The target, an actinomycete protein with a mycothiol-dependent maleylpyruvate isomerase metal-binding domain: MNVDQQRQDYVAALDWVSGLIAATRPDQLGLPTPCVEFDVRALIGHLIGTALRGRGTVTRAYLRGTPHVVTDVADAELAPTFSGLAAEIARAATDLRSDELVTAAWGECSAYDALRGFTVETVTHGWDLAVATGQDPTVLDAVAARLLASSTELVPTRLRGVMYDDAAPTASSSATERLAYALGHQRVRGE

The starting design, a 64-residue minibinder: MLDEEILEKIIKELKKYRNKLDAEEFKEKAREKVFEAFKDYDDKEEVEKIFKDIVYLLYFIPKR

Here is the predicted structure of the unmutated complex.
């Protein structure tokens, strides 16, 4: 895996999610998502928080204090707020070197590992948003396939029974859906 | 090998803080709980790895 491909994949994931948010109708903001704690509005607010943290990392100007869910953005501003962050990230990420150390909210790591982590997060929650709003969840299947091929430890075995129930089986031809299921997400709540 | 019952207790407790703490506060709370619980564990790199995994999986890509 190289940092140029991972950068391109992160930017592609951000562009995809930008489109998903823009196509989400106001009457869908209260719909449930595969994330038990998030309705659609909260999931978008979490994605904005993720993008704020991603921008901080790739610009090397990481600012503390980003909440789990951003709640102070008006509904009409959700899409332009996210797409603005995506554009800043795309511009700033072009000069990252693979092995340079960066600060991500989960810890210091290589730029490659940070980009990969943001991509996994963005694609997985993109899948959550797409299925919740009836949009196409397969657009980034090529990106998801690369993430699955490069990831032997998406959820460590010792944590799967502790943090996530065992992954529900899926024979989906969509790599994005397989990625989400590997991380314990699924189309119906397994209660 | 890290004790799964101890990990389960830590994870349940940390879930209570997700909506109360920002990302850095959550990371510091998780650090406190993991490193205190495993302070006598020999493989410090394994403790560091599980700490990072817990933060990422609970705060950034939560499902339940």
């Amino acid at each position: 895996m190289n940092v140029d491909q991972q950068r391109q994949d992160y930017v592609a994931a951000l562009d995809w999610v930008s489109g998903l948010i823009a196509a989400t109708r106001p009457d869908q903001l209260g719909l449930p998502t595969p994330c038990v704690e998030f309705d659609v509005r909260a999931l978008i607010g979490h994605l904005i928080g993720t993008a704020l943290r991603g921008r901080g990392t790739v610009t090397r100007a990481y600012l503390r204090g980003t909440p789990h869910v951003v709640t102070d953005v008006a509904d009409a501003e959700l899409a332009p707020t996210f797409s603005g962050l995506a554009a800043e990230i795309a511009r700033a990420a072009t000069d990252l070197r693979s092995d340079e150390l960066v600060t991500a909210a989960w810890g210091e790591c290589s730029a490659y590992d940070a980009l990969r982590g943001f991509t996994v997060e963005t694609v997985t929650h993109g899948w959550d948003l797409a299925v919740a709003t009836g949009q196409d969840p397969t657009v980034l299947d090529a990106v998801a396939a690369r993430l699955l091929a490069s990831s032997t430890e998406l959820v460590p075995t010792r944590l799967r029974g502790v943090m996530y129930d065992d992954a529900a089986p899926t024979a989906s031809s969509s790599a994005t859906e397989r990625l989400a299921y590997a991380l314990g997400h699924q189309r119906v709540r397994g209660e | 090998m890290l004790d799964e019952e101890i990990l389960e207790k830590i994870i349940k407790e940390l879930k209570k803080y997700r909506n109360k703490l920002d990302a850095e506060e959550f990371k510091e709370k998780a650090r406190e709980k993991v490193f205190e619980a495993f302070k006598d564990y020999d493989d410090k790199e394994e403790v560091e790895k599980i700490f990072k995994d817990i933060v990422y999986l609970l705060y950034f890509i939560p499902k339940r």

The site includes target His46, Glu121 and His125, along with several target loops: one carrying Glu37, one running from Tyr62 to His68, and one presenting the large aromatic ring of Trp106. Another target stretch, from Val155 to Tyr164, is mostly hydrophobic but includes the positively charged Arg158. The binder meets this surface with three helices and a short tail that begins at its Ile61. All structures and outcomes here are computed rather than measured, with each effect judged by comparing predicted interfaces.

Each mutant is built on the baseline, the best design so far, which is initially the starting design. Mutations always refer to the binder.

Q: What happens with Glu4→Asp and Arg18→Lys in helix 1, plus Leu58→Gln in helix 3?

A: Predicted affinity decreases. Lys18 preserves the salt bridge to target Glu37, and Asp4 adds one to target Arg158. However, Gln58 puts a polar amide against the hydrophobic target Met163, and binder Lys63 loses its backbone hydrogen bond to target Val36. These costs may outweigh the gains, and the baseline stays.

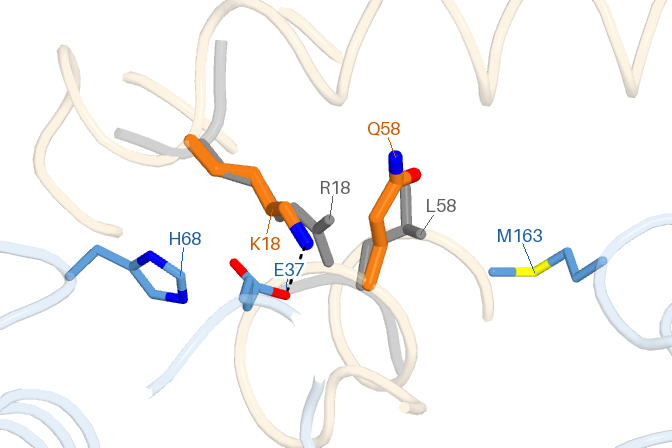
Arg18→Lys and Leu58→Gln, with old side chains in gray, new ones in orange, and target Glu37, His68 and Met163 in blue. These views use one predicted model apiece and draw its polar contacts as dashes; the text goes by what most predictions agree on, which may be fewer bonds.

Q: How does the binder respond to Ala23→Ser in helix 2, Asp53→Asn in helix 3 and Ile61→Leu in the tail?

A: It underperforms by a wide margin in silico. In the baseline, Ala23 shares a backbone hydrogen bond with target Thr66, Asp53 rests on target Pro156, and Ile61 lies against target Glu121 and Leu183. The mutant cannot be placed reliably on the target, so there are no new contacts to explain the drop.

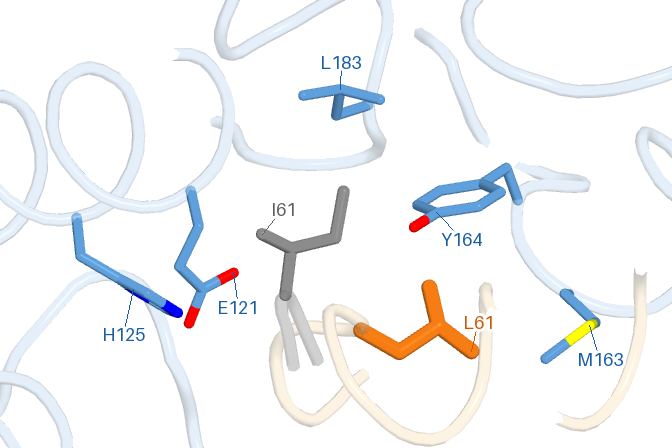
Ile61→Leu near target Glu121, Tyr164 and Leu183.

Q: What about Leu21→Asp in the loop after helix 1, Glu24→Met in helix 2 and Phe60→Leu at the end of helix 3?

A: Predicted affinity is essentially unchanged, so the baseline stands. Leu60 reproduces the contacts of phenylalanine, including backbone hydrogen bonds to target His46 and His125, which suggests that the ring is dispensable. Met24 gives up hydrogen bonds to target Tyr62 and Gly65, perhaps offset by new ones elsewhere. Binder position 21 remains peripheral.

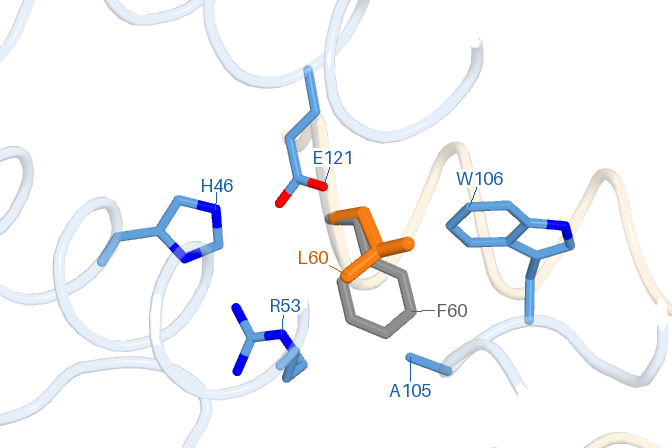
Phe60→Leu among target His46, Arg53, Trp106 and Glu121.

Q: What is the effect of Glu4→Ile, Tyr59→Ser in helix 3, and Ile61→Phe?

A: The combination is predicted to weaken binding. Tyr59 lies against target His68 and hydrogen-bonds with it, whereas the small serine only grazes it. Phe61 keeps neither isoleucine's packing nor its backbone hydrogen bond to target Tyr164, and Ile4 hardly reaches target Val162. All three positions loosen, so the blame cannot be assigned to one.

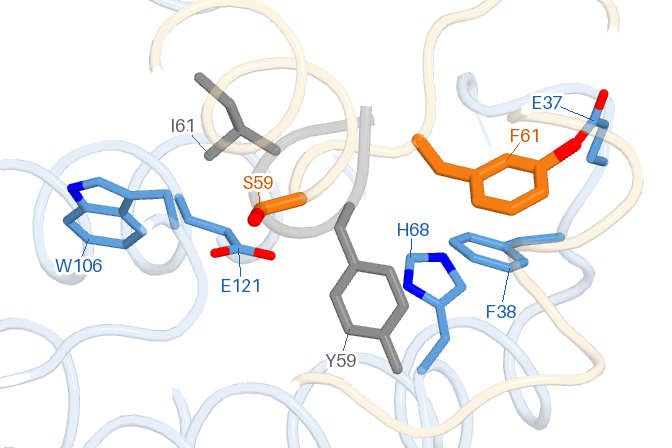
Ile61→Phe and Tyr59→Ser near target Phe38, His68 and Glu121, with the old binder overlaid on the new pose.

Q: How do Glu8→Lys and Asn19→Met in helix 1 fare alongside Phe60→Leu?

A: Predicted affinity increases, and this mutant becomes the baseline. Two marginal positions join the interface: Lys8 leans on target Val162, and Met19 on target His68 and Val69. Their long, flexible chains plausibly cover more nonpolar surface.

The end of helix 3 also resettles. Leu60 now meets target Glu121 and Leu183, the backbone of binder Tyr59 bonds to target His46 and His125, and binder Ile61 moves against target Phe38, His46 and His68. Since Phe60→Leu also appears in a neutral mutant, the helix 1 mutations may matter more, though neither is tested alone.

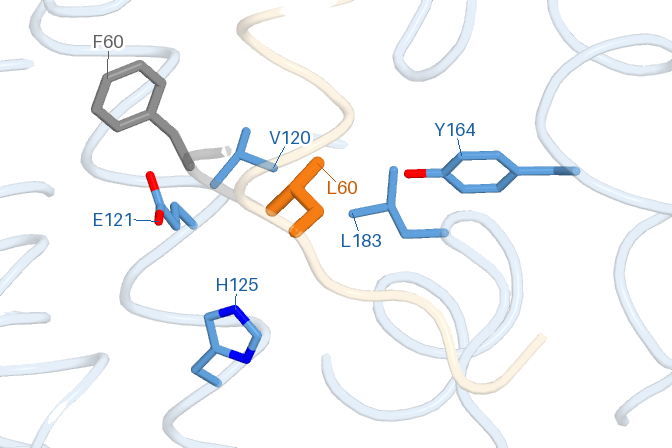
Phe60→Leu near target Glu121, His125 and Leu183, with the old binder overlaid on the new pose.

Q: What follows from Arg18→Ser, Glu24→Arg and Ile54→Thr, one in each helix?

A: This mutant underperforms the new baseline in silico. Serine is short and uncharged, so the salt bridge to target Glu37 disappears. Arg24 loses the packing against target Tyr62 and Leu63, while the smaller, more polar Thr54 lets go of target Leu159. Any of these losses could contribute.

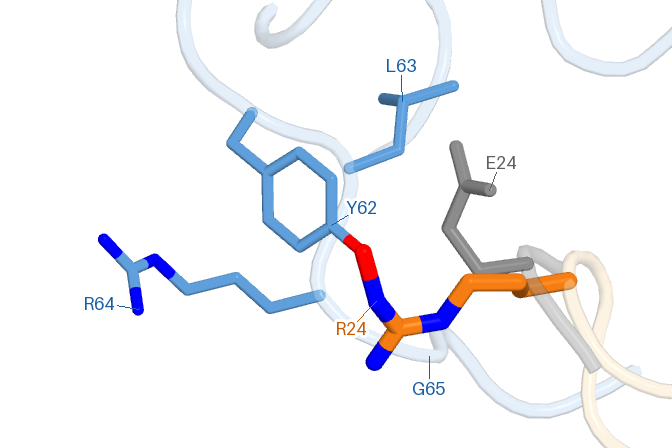
Glu24→Arg beside target Tyr62, Leu63, Arg64 and Gly65.

Q: What do Ile50→Val and Leu57→Val in helix 3 do together with Ile61→Thr?

A: Predicted affinity decreases sharply. Val50 largely withdraws from target Arg158 and Leu159. Val57 loses target Val155 and Leu159, along with the hydrogen bond to target Tyr164. Thr61 trades isoleucine's partners for target Glu121 and His185. Shrinking three hydrophobic side chains at once probably leaves the interface poorly filled.

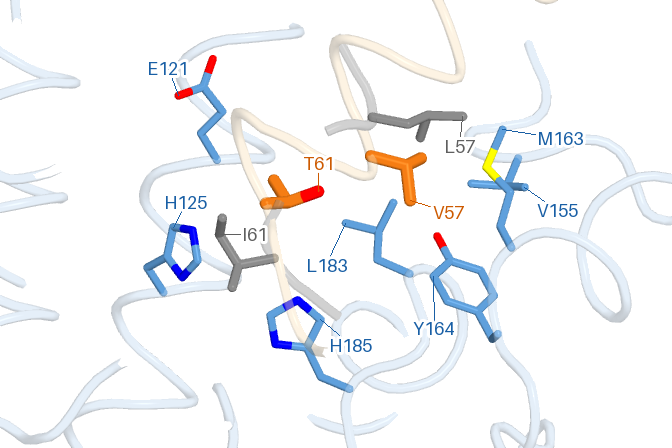
Ile61→Thr and Leu57→Val with target Glu121, Val155, Met163, Tyr164 and His185.

Q: How does a mutant with Glu4→Tyr, Arg18→Gly and Glu24→Gln compare?

A: These mutations are predicted to weaken binding. Tyr4 still touches target Val162, but Gln24 only brushes target Tyr62 and Leu63. Gly18 has no side chain to pair with target Glu37 or cover target His68. Glycine also tends to destabilize helices, which may add to the cost.

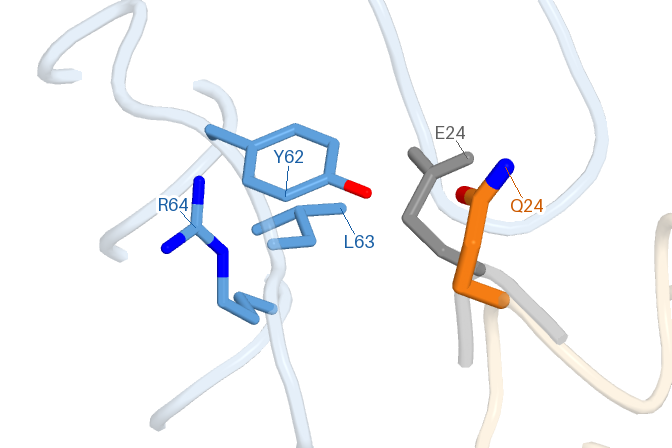
Glu24→Gln next to target Tyr62, Leu63 and Arg64.

Q: What if helix 3 receives Glu46→Arg, Lys52→Arg and Asp53→Glu?

A: Predicted affinity decreases. Reversing the charge at binder position 46 removes a salt bridge to target Arg158, although the longer Glu53 forms a replacement. Arg52 keeps the hydrogen bond to the backbone of target Glu108 and adds contact with target Gly107. The exchange looks roughly even, so the contacts do not readily explain the result.

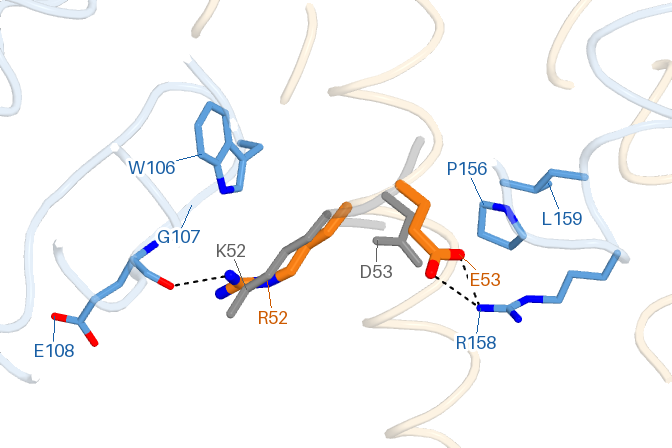
Lys52→Arg and Asp53→Glu with target Gly107, Glu108, Pro156 and Arg158.

Q: What comes of Ile50→Lys and Tyr59→Leu, with Lys63→Arg in the tail?

A: The set is predicted to weaken binding greatly. Lys50 maintains isoleucine's packing but brings a positive charge close to target Arg158, where repulsion is likely. Leu59 retains only target Ala105, losing contact with target Arg53 and His68 and the backbone hydrogen bonds to target His46 and His125. Arg63 also drops a backbone bond to target Gly184.

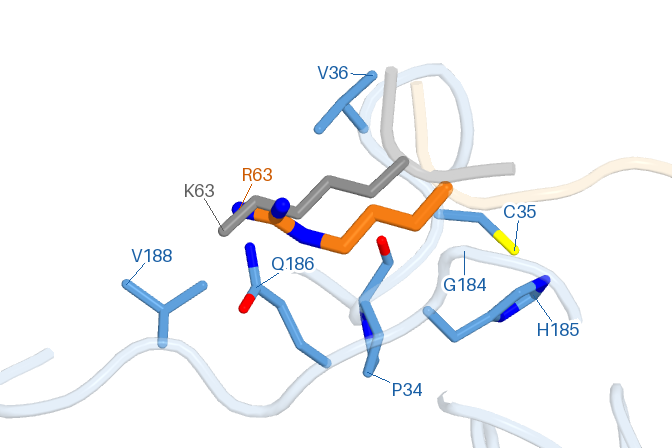
Lys63→Arg near target Cys35, Gly184, His185 and Gln186.

Q: And Ile50→Tyr, Lys52→Ala and Tyr59→Glu, all in helix 3?

A: This mutant underperforms heavily in silico. Tyr50 keeps the same partners as isoleucine, but Ala52 loses the hydrogen bond to target Glu108. Glu59 surrenders tyrosine's packing and backbone bonds, and its negative charge may sit poorly near target Glu121. Helix 2 also loses contacts with target Tyr62 and Thr66.

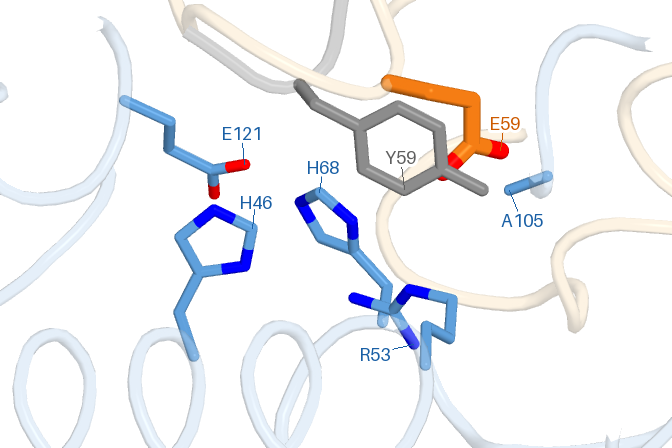
Tyr59→Glu among target His46, Arg53, His68 and Glu121.

Q: How do the loop mutations Asp22→Ser and Asp42→Glu perform with Leu57→His?

A: Predicted affinity decreases. Ser22 stays against target Gly65 but no longer hydrogen-bonds to its backbone, while binder position 42 has no lasting target contact in either form. His57 remains packed and hydrogen-bonds to target Tyr164 and the backbone of target Leu154. The lost loop bond is one possible cause, but the mutant does not separate the three effects.

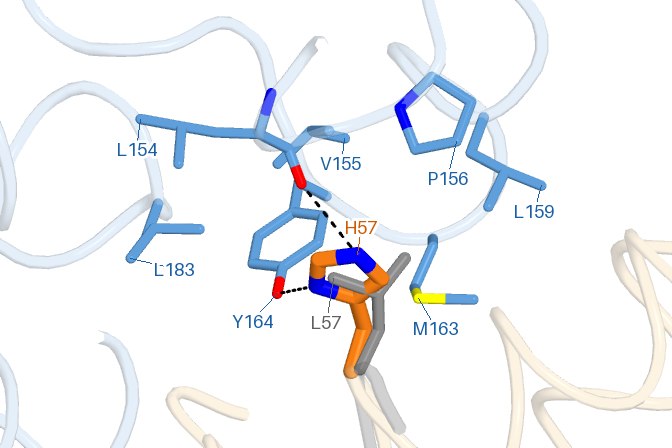
Leu57→His with target Leu154, Val155, Met163 and Tyr164.

Q: What happens with Glu4→Pro, Val55→Met in helix 3, and Ile61→Phe?

A: There is a large decrease in predicted affinity. Pro4 nearly loses target Val162 and may disturb helix 1, whereas Met55 still meets target Trp106. Phe61 leaves target Phe38, His46 and His68 for target Val120, Glu121 and Leu183, and helix 3 loses contacts with target Glu108 and Pro156. Accommodating the bulky ring may compromise the fit elsewhere.

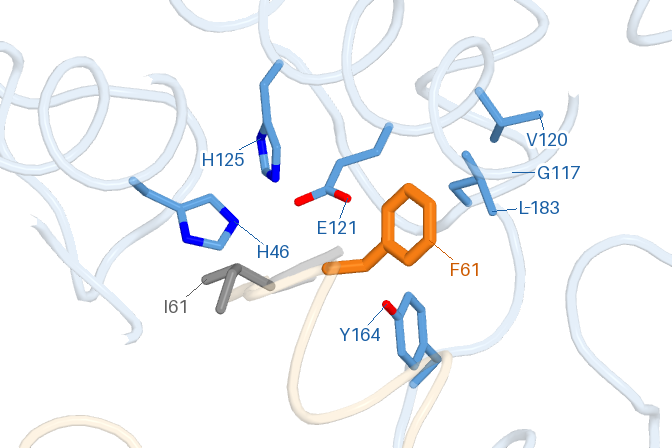
Ile61→Phe near target Val120, Glu121, Tyr164 and Leu183.

Q: What does Leu57→His do in the company of Lys63→His and Arg64→Asp in the tail?

A: This mutant outperforms the baseline in silico and replaces it. His57 again bonds to target Leu154 and Tyr164 while nestling against target Pro156, Leu159 and Met163, so its ring offers both polar and packing contacts. His63 exchanges a backbone bond to target Gly184 for one to target Val36, and rests against target Tyr164, Gly184 and His185. Asp64, like the arginine before it, makes little contact. Because His57 also occurs in a mutant that underperforms, the accompanying mutations appear to matter.

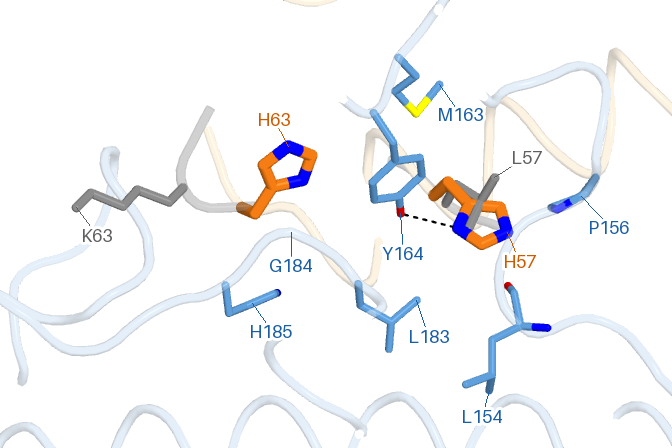
Leu57→His and Lys63→His with target Leu154, Tyr164, Gly184 and His185.

Q: What is the result of Glu4→Lys, Lys33→Val and Lys49→Ser, in helices 1, 2 and 3 respectively?

A: Predicted binding stays about level, and the baseline is retained. Lys4 keeps contact with target Val162 and adds a hydrogen bond to the backbone of target Arg160. Ser49 gains a bond to target Arg158, while binder position 33 stays out of the interface. Extra hydrogen bonds need not bring a net gain, perhaps because they replace bonds to water.

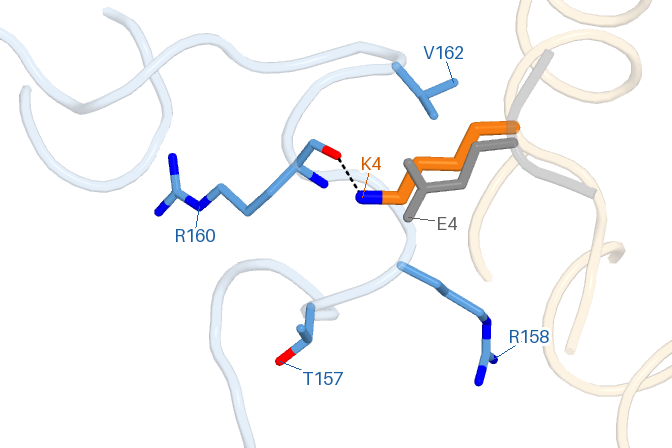
Glu4→Lys beside target Arg158, Arg160 and Val162.

Q: How does Glu4→Lys fare with Phe51→Arg and Tyr56→Phe in helix 3?

A: The combination is predicted to strengthen binding, and all three mutations enter the baseline. Lys4 again reaches the backbone of target Arg160. Arg51 hydrogen-bonds to the backbone of target Trp106, whereas phenylalanine has no stable target partner. Phe56, lacking a hydroxyl, loses the bond to target Gly117 but stays against it and target Trp106, and adds target Val120. Given the earlier neutral result with Lys4, the helix 3 pair is the likelier source of the gain.

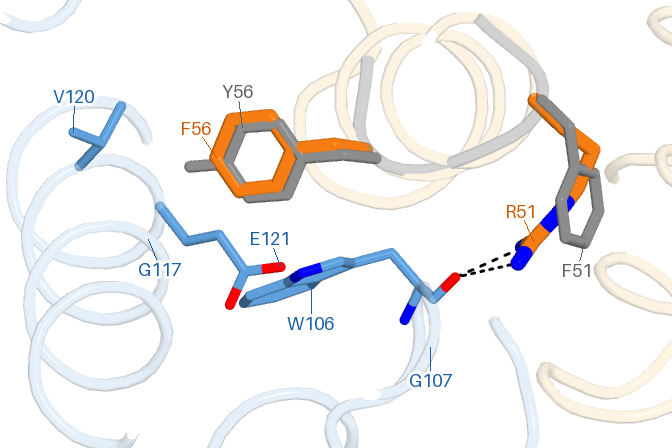
Tyr56→Phe and Phe51→Arg with target Trp106, Gly117 and Val120.

Q: What about Lys8→Gln, Lys49→Met and Ile50→Lys?

A: Predicted affinity decreases, so the baseline holds. Gln8 keeps target Val162 and adds a hydrogen bond to the backbone of target Gly161. Met49 removes a positive charge near target Arg158, but Lys50 introduces another and forfeits the packing against target Arg158 and Leu159. That exchange is a plausible reason for the decline.

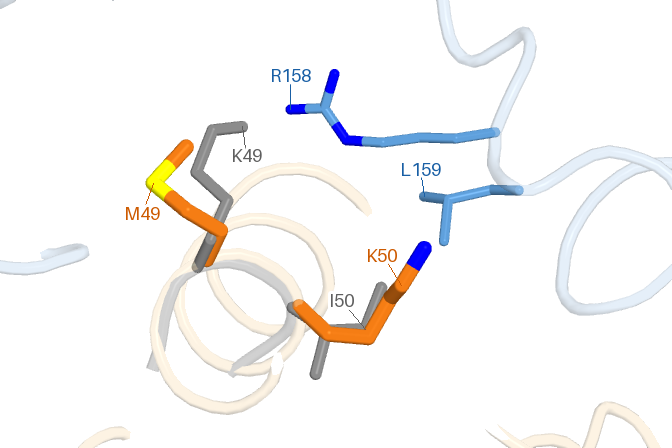
Ile50→Lys and Lys49→Met beside target Arg158 and Leu159.

The best design carries Glu4→Lys, Glu8→Lys, Asn19→Met, Phe51→Arg, Tyr56→Phe, Leu57→His, Phe60→Leu, Lys63→His and Arg64→Asp. It far outperforms the starting design in silico, and its interface is predicted with confidence.

Its sequence: MLDKEILKKIIKELKKYRMKLDAEEFKEKAREKVFEAFKDYDDKEEVEKIRKDIVFHLYLIPHD

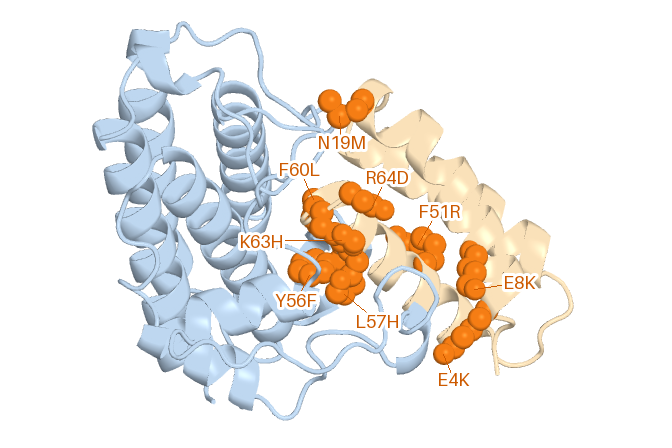
The whole complex, with the target in pale blue, the binder in pale orange and the side chains that differ from the start as orange spheres.

What this target wants has to be inferred from mutations made in groups. The predictions favor an interface carried mainly by helix 3 and the tail. Hydrophobic side chains suit binder positions 50, 56 and 60: isoleucine against target Arg158 and Leu159, phenylalanine against target Trp106 and Val120, and leucine or phenylalanine against target Trp106 and Glu121. Binder Tyr59 and Ile61 look worth preserving, since every mutant replacing either underperforms in silico, as does every mutant replacing Ile50. Binder position 57 accommodates leucine or, alongside His63 and Asp64, a histidine that both packs and hydrogen-bonds.

Around this core, the predictions favor long side chains. Binder Arg18 pairs with target Glu37, Met19 covers target His68, Lys4 and Lys8 lie against target Val162, and Arg51 and Lys52 reach the target backbone at Trp106 and Glu108. The predictions disfavor combinations that shorten binder Arg18, shrink Ile50 and Leu57 to valine, remove the ring from Tyr59, reshape Ile61, or put a positive charge at binder position 50 beside target Arg158.